# An antibody Fv against a bacteriocin immunity protein

A tryptophan in a target loop is the landmark of this site, with a phenylalanine beside it and both antibody chains gathered around it. The target is a bacteriocin immunity protein from Bacillales. All structures and outcomes here are computed predictions, not measurements.

Target: MDKLTKEELIFLVKELMNPTLDNEKVSEYLDLLEKNVPHPAPSDLIFWSNEDYTAEQVVKIALNYKDE

Starting design: VH: QVQLQQSGAELVKPGASVKLSCKASGYNFTYYYMNWVRQRPEQGLEWIGWIYPADGSTQYNEKFKGKATLTTDTSSSTAYMQLSRLTSEDSAVYFCARWFSSKEDDYWGQGTLVTVSA VL: DIVMTQSPATLSVTPGDRVSLSCRASQSVSFLIHWYQQKSHESPRLLIKYASSRASGIPSRFSGSGSGSDFTLSINSVEPEDVGVYYCQNKGNGRATFGAGTKLELK

The two are predicted to dock like this:
Amino acid sequence: MDKLTKEELIFLVKELMNPTLDNEKVSEYLDLLEKNVPHPAPSDLIFWSNEDYTAEQVVKIALNYKDE
Amino acid sequence: QVQLQQSGAELVKPGASVKLSCKASGYNFTYYYMNWVRQRPEQGLEWIGWIYPADGSTQYNEKFKGKATLTTDTSSSTAYMQLSRLTSEDSAVYFCARWFSSKEDDYWGQGTLVTVSA
Amino acid sequence: DIVMTQSPATLSVTPGDRVSLSCRASQSVSFLIHWYQQKSHESPRLLIKYASSRASGIPSRFSGSGSGSDFTLSINSVEPEDVGVYYCQNKGNGRATFGAGTKLELK
């Protein structure tokens, strides 16, 4: 499967942050995000965290994750 | 396989404190939120709060601030909840849970019964 | 704080019935509603995430719909093992709230 660029990942996260995103696309975009980042729970950075991250910050954290 | 094993039932007096434990296995404890939920007899589910073991950060339902204190011991992969100034309204089953995320399924402990009795 | 209101409180059914359980949020929660089933003496079990996505291993008779503030869990042909209490949950911004639950019981 093709790897997504940083810019494409930022697009996905911005779309997921949009409360009007179609439910069908929510599932699709979450799947794409999960496959393209090492972070175990990228959706938590968007939907759960109370740290008001920007989409760029979410992608940075998700890509820079190290499993120790 | 992921497993959350909670400590045994507690019988305590009003005004006392109790510390409940939730031992995790089958996954990397450090990098997942641990949530705690209360269920009073014949009542619904109430979210208490979470702790993130990697940095010790917490968030509490306002209702439980001052009542519940969440901690972890990452070396033993164990989450703890201390309940203080117990009253009869605190008698309940208390669950720990690692809630679903984009990559992971939902896992709950078996619950710990706390009974506050004079 | 967001309040989740579930109705009805209790629903008595016959196996094979199609049923709908309502969950209403006090303000818009977009698609951030999840549904749980809790059987007697068990821990809650995730059924539906993000309003309409079935969790792993959940039978296709369960479905979810809605967005914004009005959500529905549907069971298109109730089975005896579906007896239990059903909770809707919103979670976001580091906080979570459950509805009071709908008890599903057999006649």

Antibody residues are marked VH or VL and numbered sequentially along each chain. The landmark pair is target Trp48 and Phe47.

## CDR-L1 and CDR-L3

VL Ser30 rests against target Pro19. Is VL p.Ser30Gly good or bad for predicted binding?

Prediction: Good, and it becomes the current lead. The glycine only grazes Pro19, but VL Phe31 now reaches that proline and VL Ser52 meets target Asn23. A more flexible loop may settle closer.

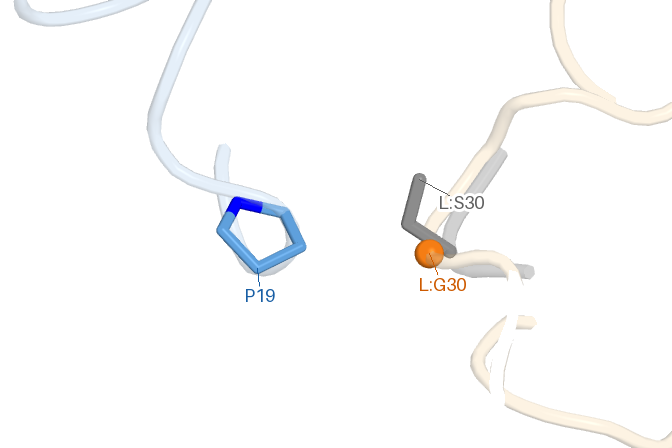
VL p.Ser30Gly beside target Pro19, with the old side chain in gray, the new in orange and the target in blue. Here and below, any dashes link polar atoms that lie close in one sampled model; the text counts only contacts that most of the models share.

VL Phe31 touches target Pro19, Val26 and Phe47, and VL Lys91 touches Trp48. Is VL p.Phe31Tyr/p.Lys91Phe expected to bind less or more avidly than the current lead?

Prediction: More avidly, and both changes are kept. The tyrosine retains those contacts, adds target Leu21 and hydrogen-bonds to the backbone of Leu16 and, through its own backbone, Pro19. The phenylalanine spans target Phe47 and Trp48, though CDR-L3 loses backbone hydrogen bonds to Trp48. Both rings plausibly suit this hydrophobic surface, but their contributions cannot be separated.

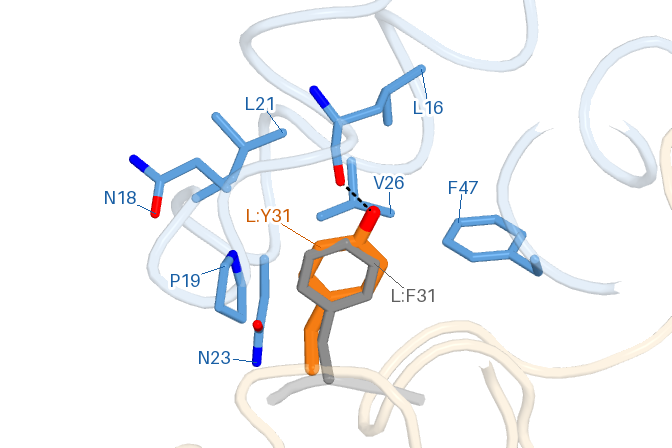
VL p.Phe31Tyr among target Leu16, Pro19, Leu21, Val26 and Phe47.

## Loops around the aromatic pair

VH Ala54 has no stable target contact. Is VH p.Ala54Tyr likely to harm modelled binding?

Prediction: Yes, severely. The tyrosine finds no lasting partner either, so the contacts leave the loss unexplained.

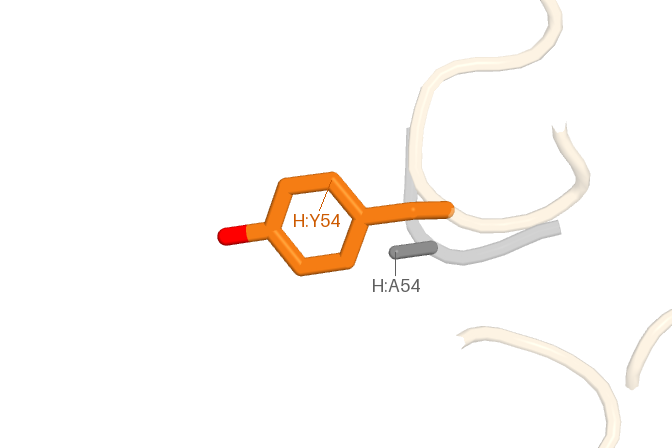
VH p.Ala54Tyr, with no target residue near enough to draw.

VL Gly94 shares a backbone hydrogen bond with target Phe47. Is predicted binding better after VL p.Gly94Phe, or not?

Prediction: Not. It is far worse, and the antibody cannot be placed reliably. This turn may need glycine's small size or flexibility.

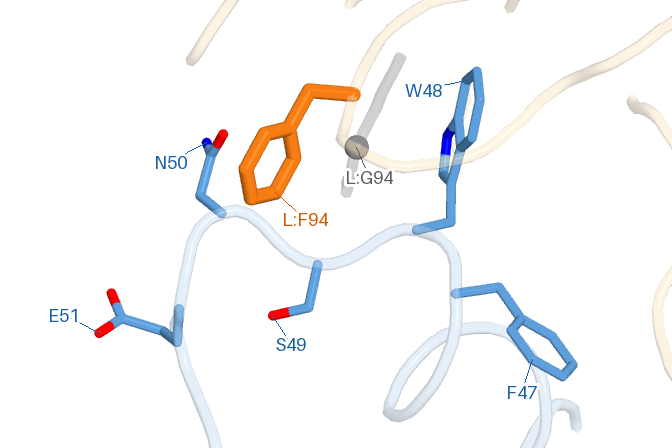
VL p.Gly94Phe near target Phe47, Trp48, Ser49 and Asn50.

VH Lys103 leans on target Pro40, while VL Tyr31 covers the patch around Pro19 and bonds to its backbone. Is VH p.Lys103Ser/VL p.Tyr31Phe good or bad for computed binding?

Prediction: Very bad. The serine hydrogen-bonds to target Glu34, and the phenylalanine keeps the packing but loses the bonds to Leu16 and Pro19. The missing hydroxyl may matter, though either change could be responsible.

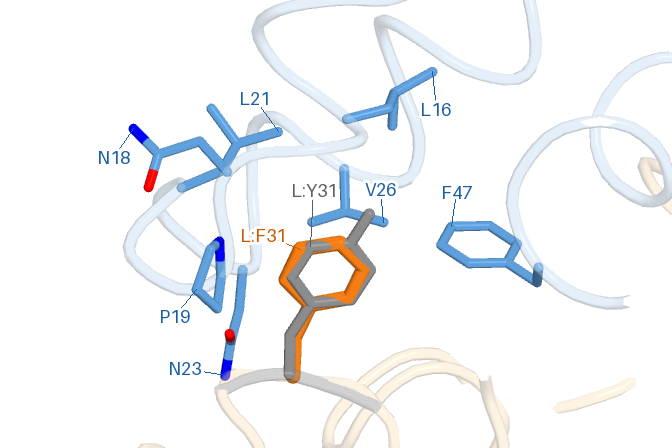
VL p.Tyr31Phe among target Leu16, Pro19, Leu21, Val26 and Phe47.

VH Tyr31 touches target Pro40 and hydrogen-bonds to Asp67, while VH Ala54 has no steady partner. Is VH p.Tyr31His/p.Ala54Tyr predicted to bind less or more avidly?

Prediction: About equally, so the current lead stays. The histidine keeps both partners, the new tyrosine meets target Tyr65, and VH Ser102 loses a backbone hydrogen bond to Ser43. Tyrosine at VH 54 fares badly alone, so its effect seems to depend on its neighbours.

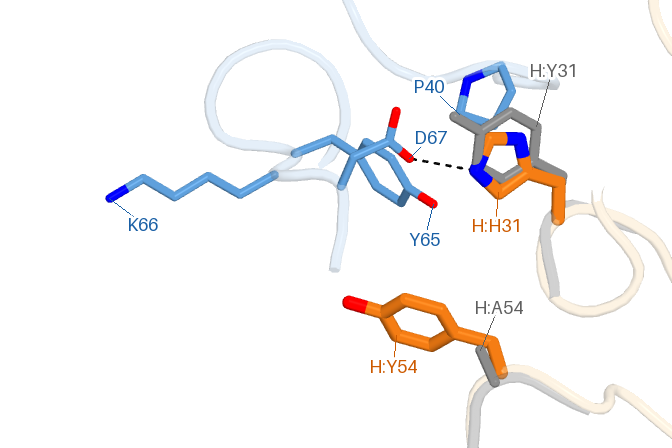
VH p.Tyr31His/p.Ala54Tyr near target Pro40, Tyr65 and Asp67.

VL Gly92 just brushes target Phe47. Is VL p.Gly92Tyr expected to harm binding?

Prediction: Yes, greatly. No dependable binding arrangement emerges. As at VL 94, the turn probably lacks room for a ring.

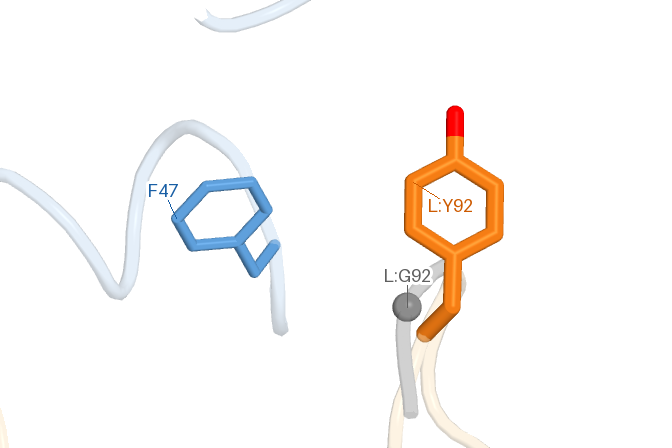
VL p.Gly92Tyr beside target Phe47.

## CDR-H2 and CDR-H3

The backbone of VH Thr58 hydrogen-bonds to target Asn50. Does VH p.Thr58Asn improve modelled binding, or not?

Prediction: It does not. It is worse. That bond survives, while VH Tyr31 loses its packing against target Asp67. The local contacts offer no clear cause.

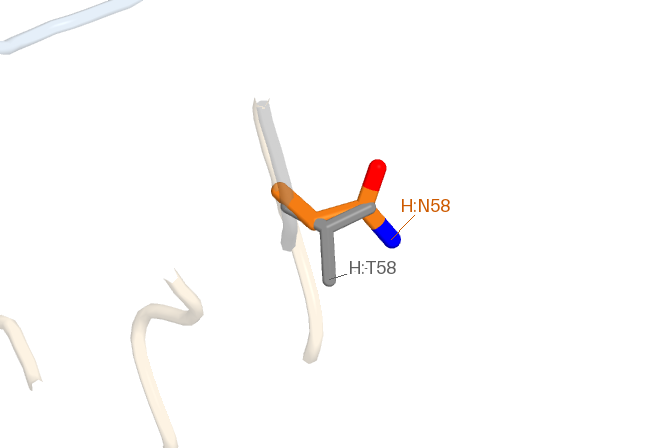
VH p.Thr58Asn, with no target residue within drawing range.

VH Ser102 nestles against target Glu34, Ala41 and Pro42 and hydrogen-bonds to Ser43. Is VH p.Ser102Tyr good or bad for predicted binding?

Prediction: Bad, by a wide margin. The tyrosine lies along target Ser27, Leu30, Asp31 and Glu34, bonding to the Ser27 backbone. The Ser43 bonds vanish, and VH Tyr31 leaves target Pro40 and Asp67. The ring seems too large for the serine's niche.

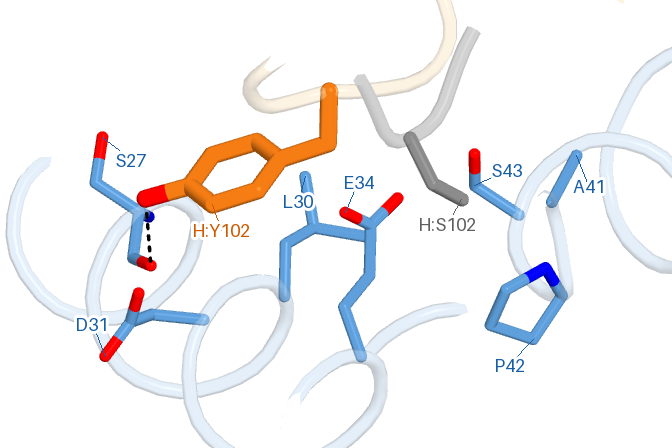
VH p.Ser102Tyr with target Ser27, Leu30, Asp31, Glu34 and Ser43.

VH Thr58 bonds to target Asn50, and VH Lys103 touches Pro40. Is VH p.Thr58Ser/p.Lys103Trp expected to bind less or more avidly than the current lead?

Prediction: Much less avidly. The serine keeps the backbone bond, and the tryptophan lies on target Ser27, Leu30, Asp31 and Glu34. VH Tyr31 again loses its partners. Bulk in CDR-H3 may displace VH, although neither change is tested alone.

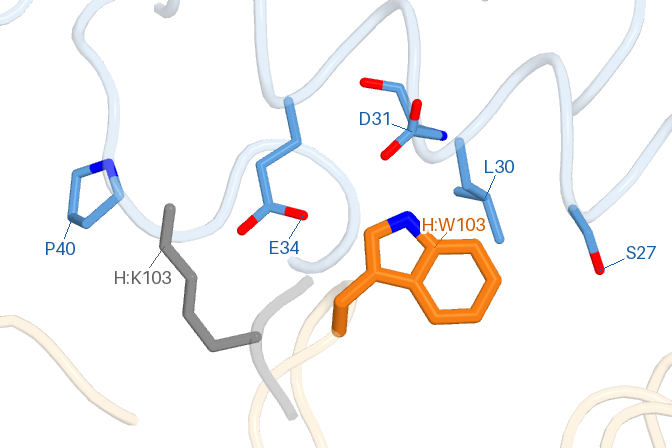
VH p.Lys103Trp with target Ser27, Leu30, Asp31, Glu34 and Pro40.

VH Trp99 sits against target Trp48. Is VH p.Trp99Phe likely to harm computed binding?

Prediction: No, it is likely beneficial, and this variant becomes the current lead. The phenylalanine still meets Trp48. A smaller ring may fit more comfortably, though no new contact explains the gain.

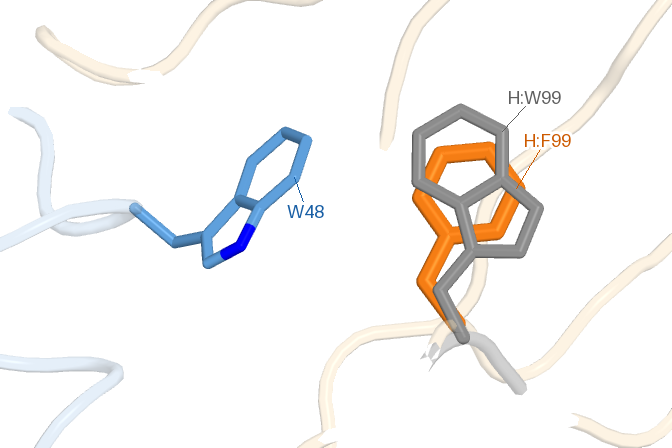
VH p.Trp99Phe beside target Trp48.

## The hydrophobic patch and its polar rim

VL Phe91 bridges target Phe47 and Trp48. Is predicted binding better after VL p.Phe91Leu, or not?

Prediction: Not. It is much worse, and the complex becomes uncertain. Leucine is also hydrophobic, which suggests that the broad, flat ring matters.

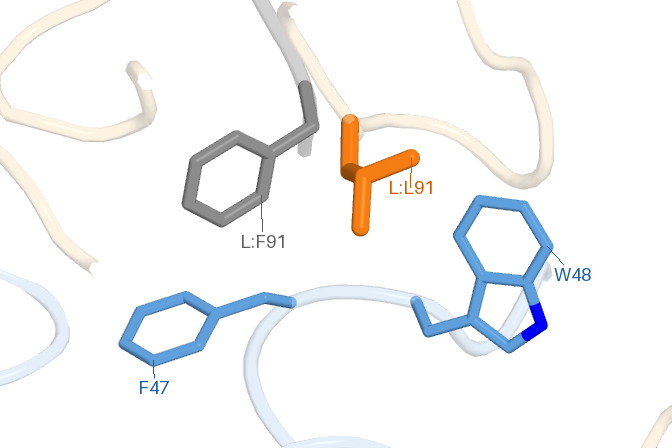
VL p.Phe91Leu beside target Phe47 and Trp48.

VL Tyr31 bonds to the target Leu16 backbone and covers Pro19, Leu21, Val26 and Phe47. Is VL p.Tyr31Asp good or bad for modelled binding?

Prediction: Very bad, with no trustworthy placement on the target. A short, charged side chain probably cannot cover this nonpolar patch and is costly to bury.

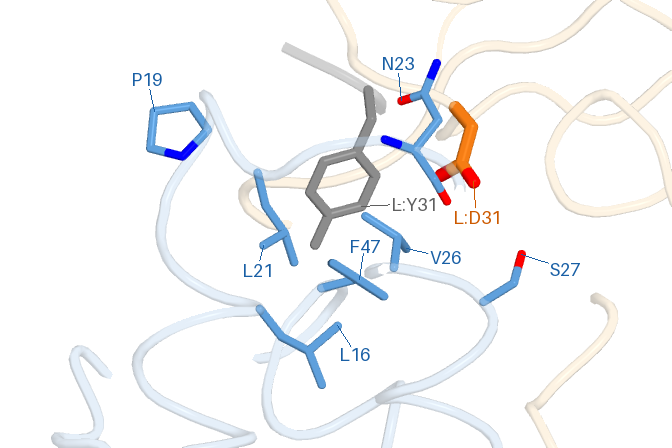
VL p.Tyr31Asp among target Leu16, Pro19, Leu21, Val26 and Phe47.

VH Tyr31 contacts target Pro40 and Asp67, and VL Ala96 touches Trp48. Is VH p.Tyr31Arg/VL p.Ala96Met predicted to bind less or more avidly?

Prediction: Far less avidly. The arginine forms a salt bridge with target Asp67 and touches Pro40 and Tyr65, while the methionine stays on Trp48. VH Lys103 trades its salt bridge with target Asp31 for bonds to the Glu34 and His39 backbone. These contacts do not explain the drop, though crowding at Trp48 is possible.

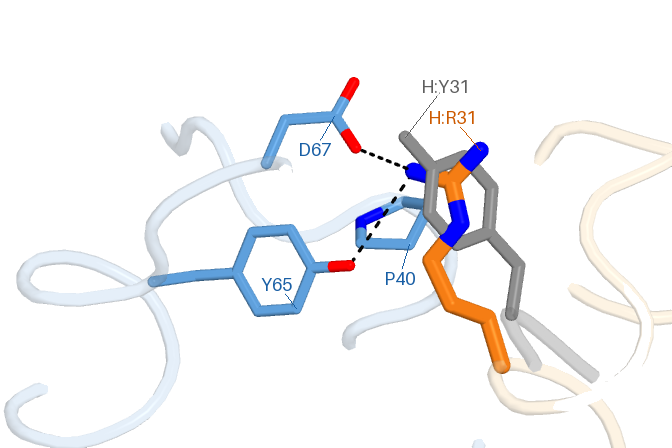
VH p.Tyr31Arg near target Pro40, Tyr65 and Asp67.

The ring of VL Phe91 lies against target Phe47 and Trp48. Is VL p.Phe91Gly expected to harm binding?

Prediction: Yes, severely. The antibody has no reliable position, plausibly because removing the ring leaves a gap at the centre of the interface.

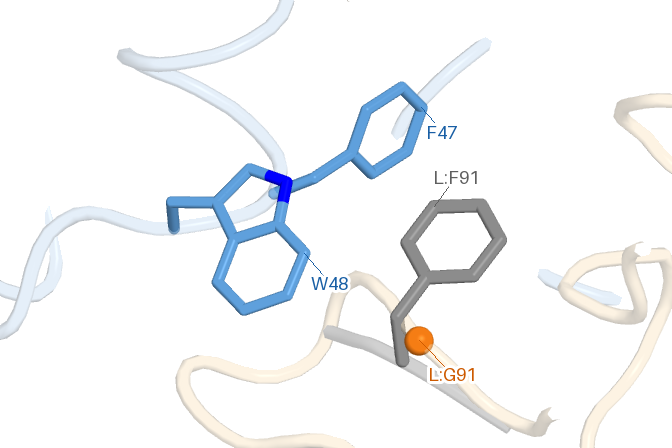
VL p.Phe91Gly beside target Phe47 and Trp48.

VL Leu32 touches target Phe47. Is computed binding better after VL p.Leu32Trp, or not?

Prediction: Not. It is worse, although the tryptophan keeps Phe47 and adds target Pro19. Its bulk may strain the surrounding packing.

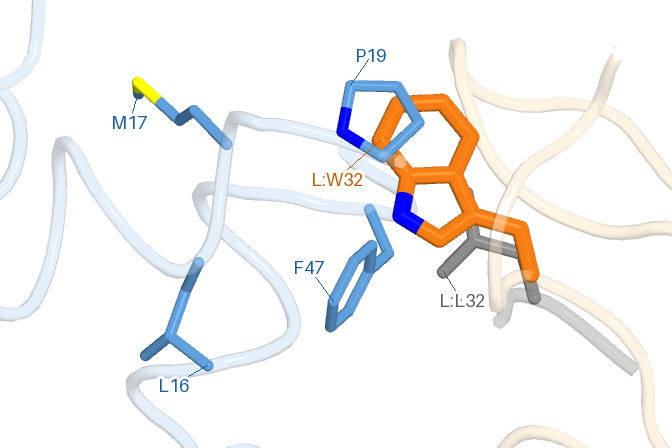
VL p.Leu32Trp near target Leu16, Met17, Pro19 and Phe47.

VH Trp50 meets target Trp48 and Asn50, and VL Tyr50 covers Val26, Leu30 and Phe47. Is VH p.Trp50Arg/VL p.Tyr50Gly good or bad for predicted binding?

Prediction: Very bad, and no convincing complex forms. Losing a ring on each side of the aromatic pair probably removes important packing, but the share of each change is unknown.

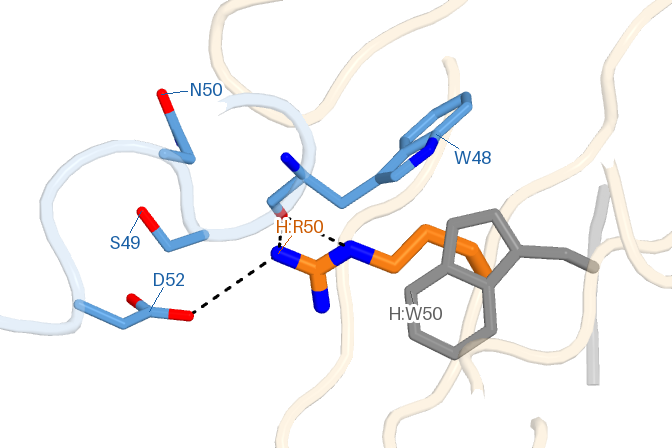
VH p.Trp50Arg near target Trp48, Ser49, Asn50 and Asp52.

VH Thr58 holds target Asn50 through its backbone. Is VH p.Thr58Val expected to bind less or more avidly than the current lead?

Prediction: About equally, and threonine stays. The backbone bond persists. Valine shares threonine's branched shape and asparagine does not, so shape may matter more here than polarity.

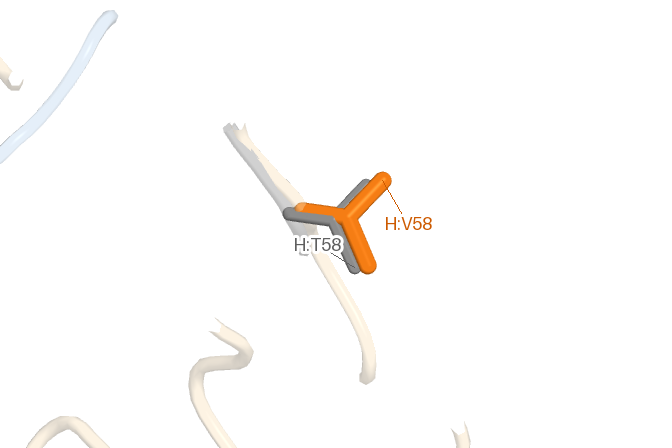
VH p.Thr58Val, with no target residue close enough to show.

## The whole interface

The best design carries VH p.Trp99Phe and VL p.Ser30Gly/p.Phe31Tyr/p.Lys91Phe. It is predicted to bind far better than the start, with a confidently modelled interface.

Final design: VH: QVQLQQSGAELVKPGASVKLSCKASGYNFTYYYMNWVRQRPEQGLEWIGWIYPADGSTQYNEKFKGKATLTTDTSSSTAYMQLSRLTSEDSAVYFCARFFSSKEDDYWGQGTLVTVSA VL: DIVMTQSPATLSVTPGDRVSLSCRASQSVGYLIHWYQQKSHESPRLLIKYASSRASGIPSRFSGSGSGSDFTLSINSVEPEDVGVYYCQNFGNGRATFGAGTKLELK

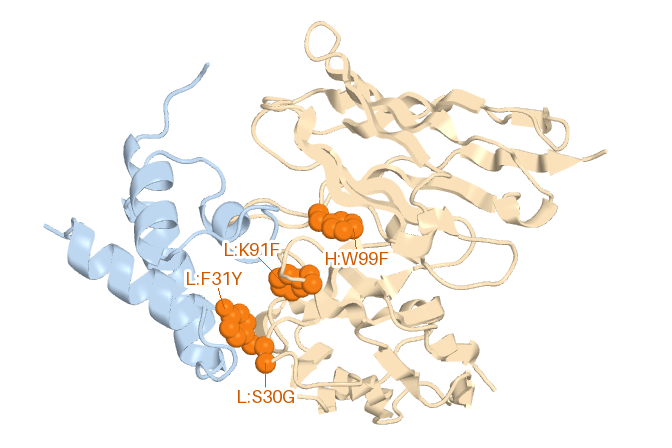
The final complex, with the target in pale blue, the antibody in pale orange and the changed side chains as orange spheres.

The predictions favor aromatic rings around target Phe47 and Trp48: phenylalanine at VL 91 and VH 99, alongside VH Tyr33, VH Trp50 and VL Tyr50. At VL 31 they favor tyrosine, which covers the neighbouring hydrophobic patch and bonds to the target Leu16 backbone. At the polar rim, VH Tyr31 pairs with target Asp67 and VH Lys103 with Asp31.

They also favor small residues in the turns, with glycine at VL 30, 92 and 94 and serine at VH 102. They argue against losing the ring at VL 31 or VL 91, and against adding large rings at VL 32, 92 or 94 or at VH 102, even where a bigger side chain reaches more of the target.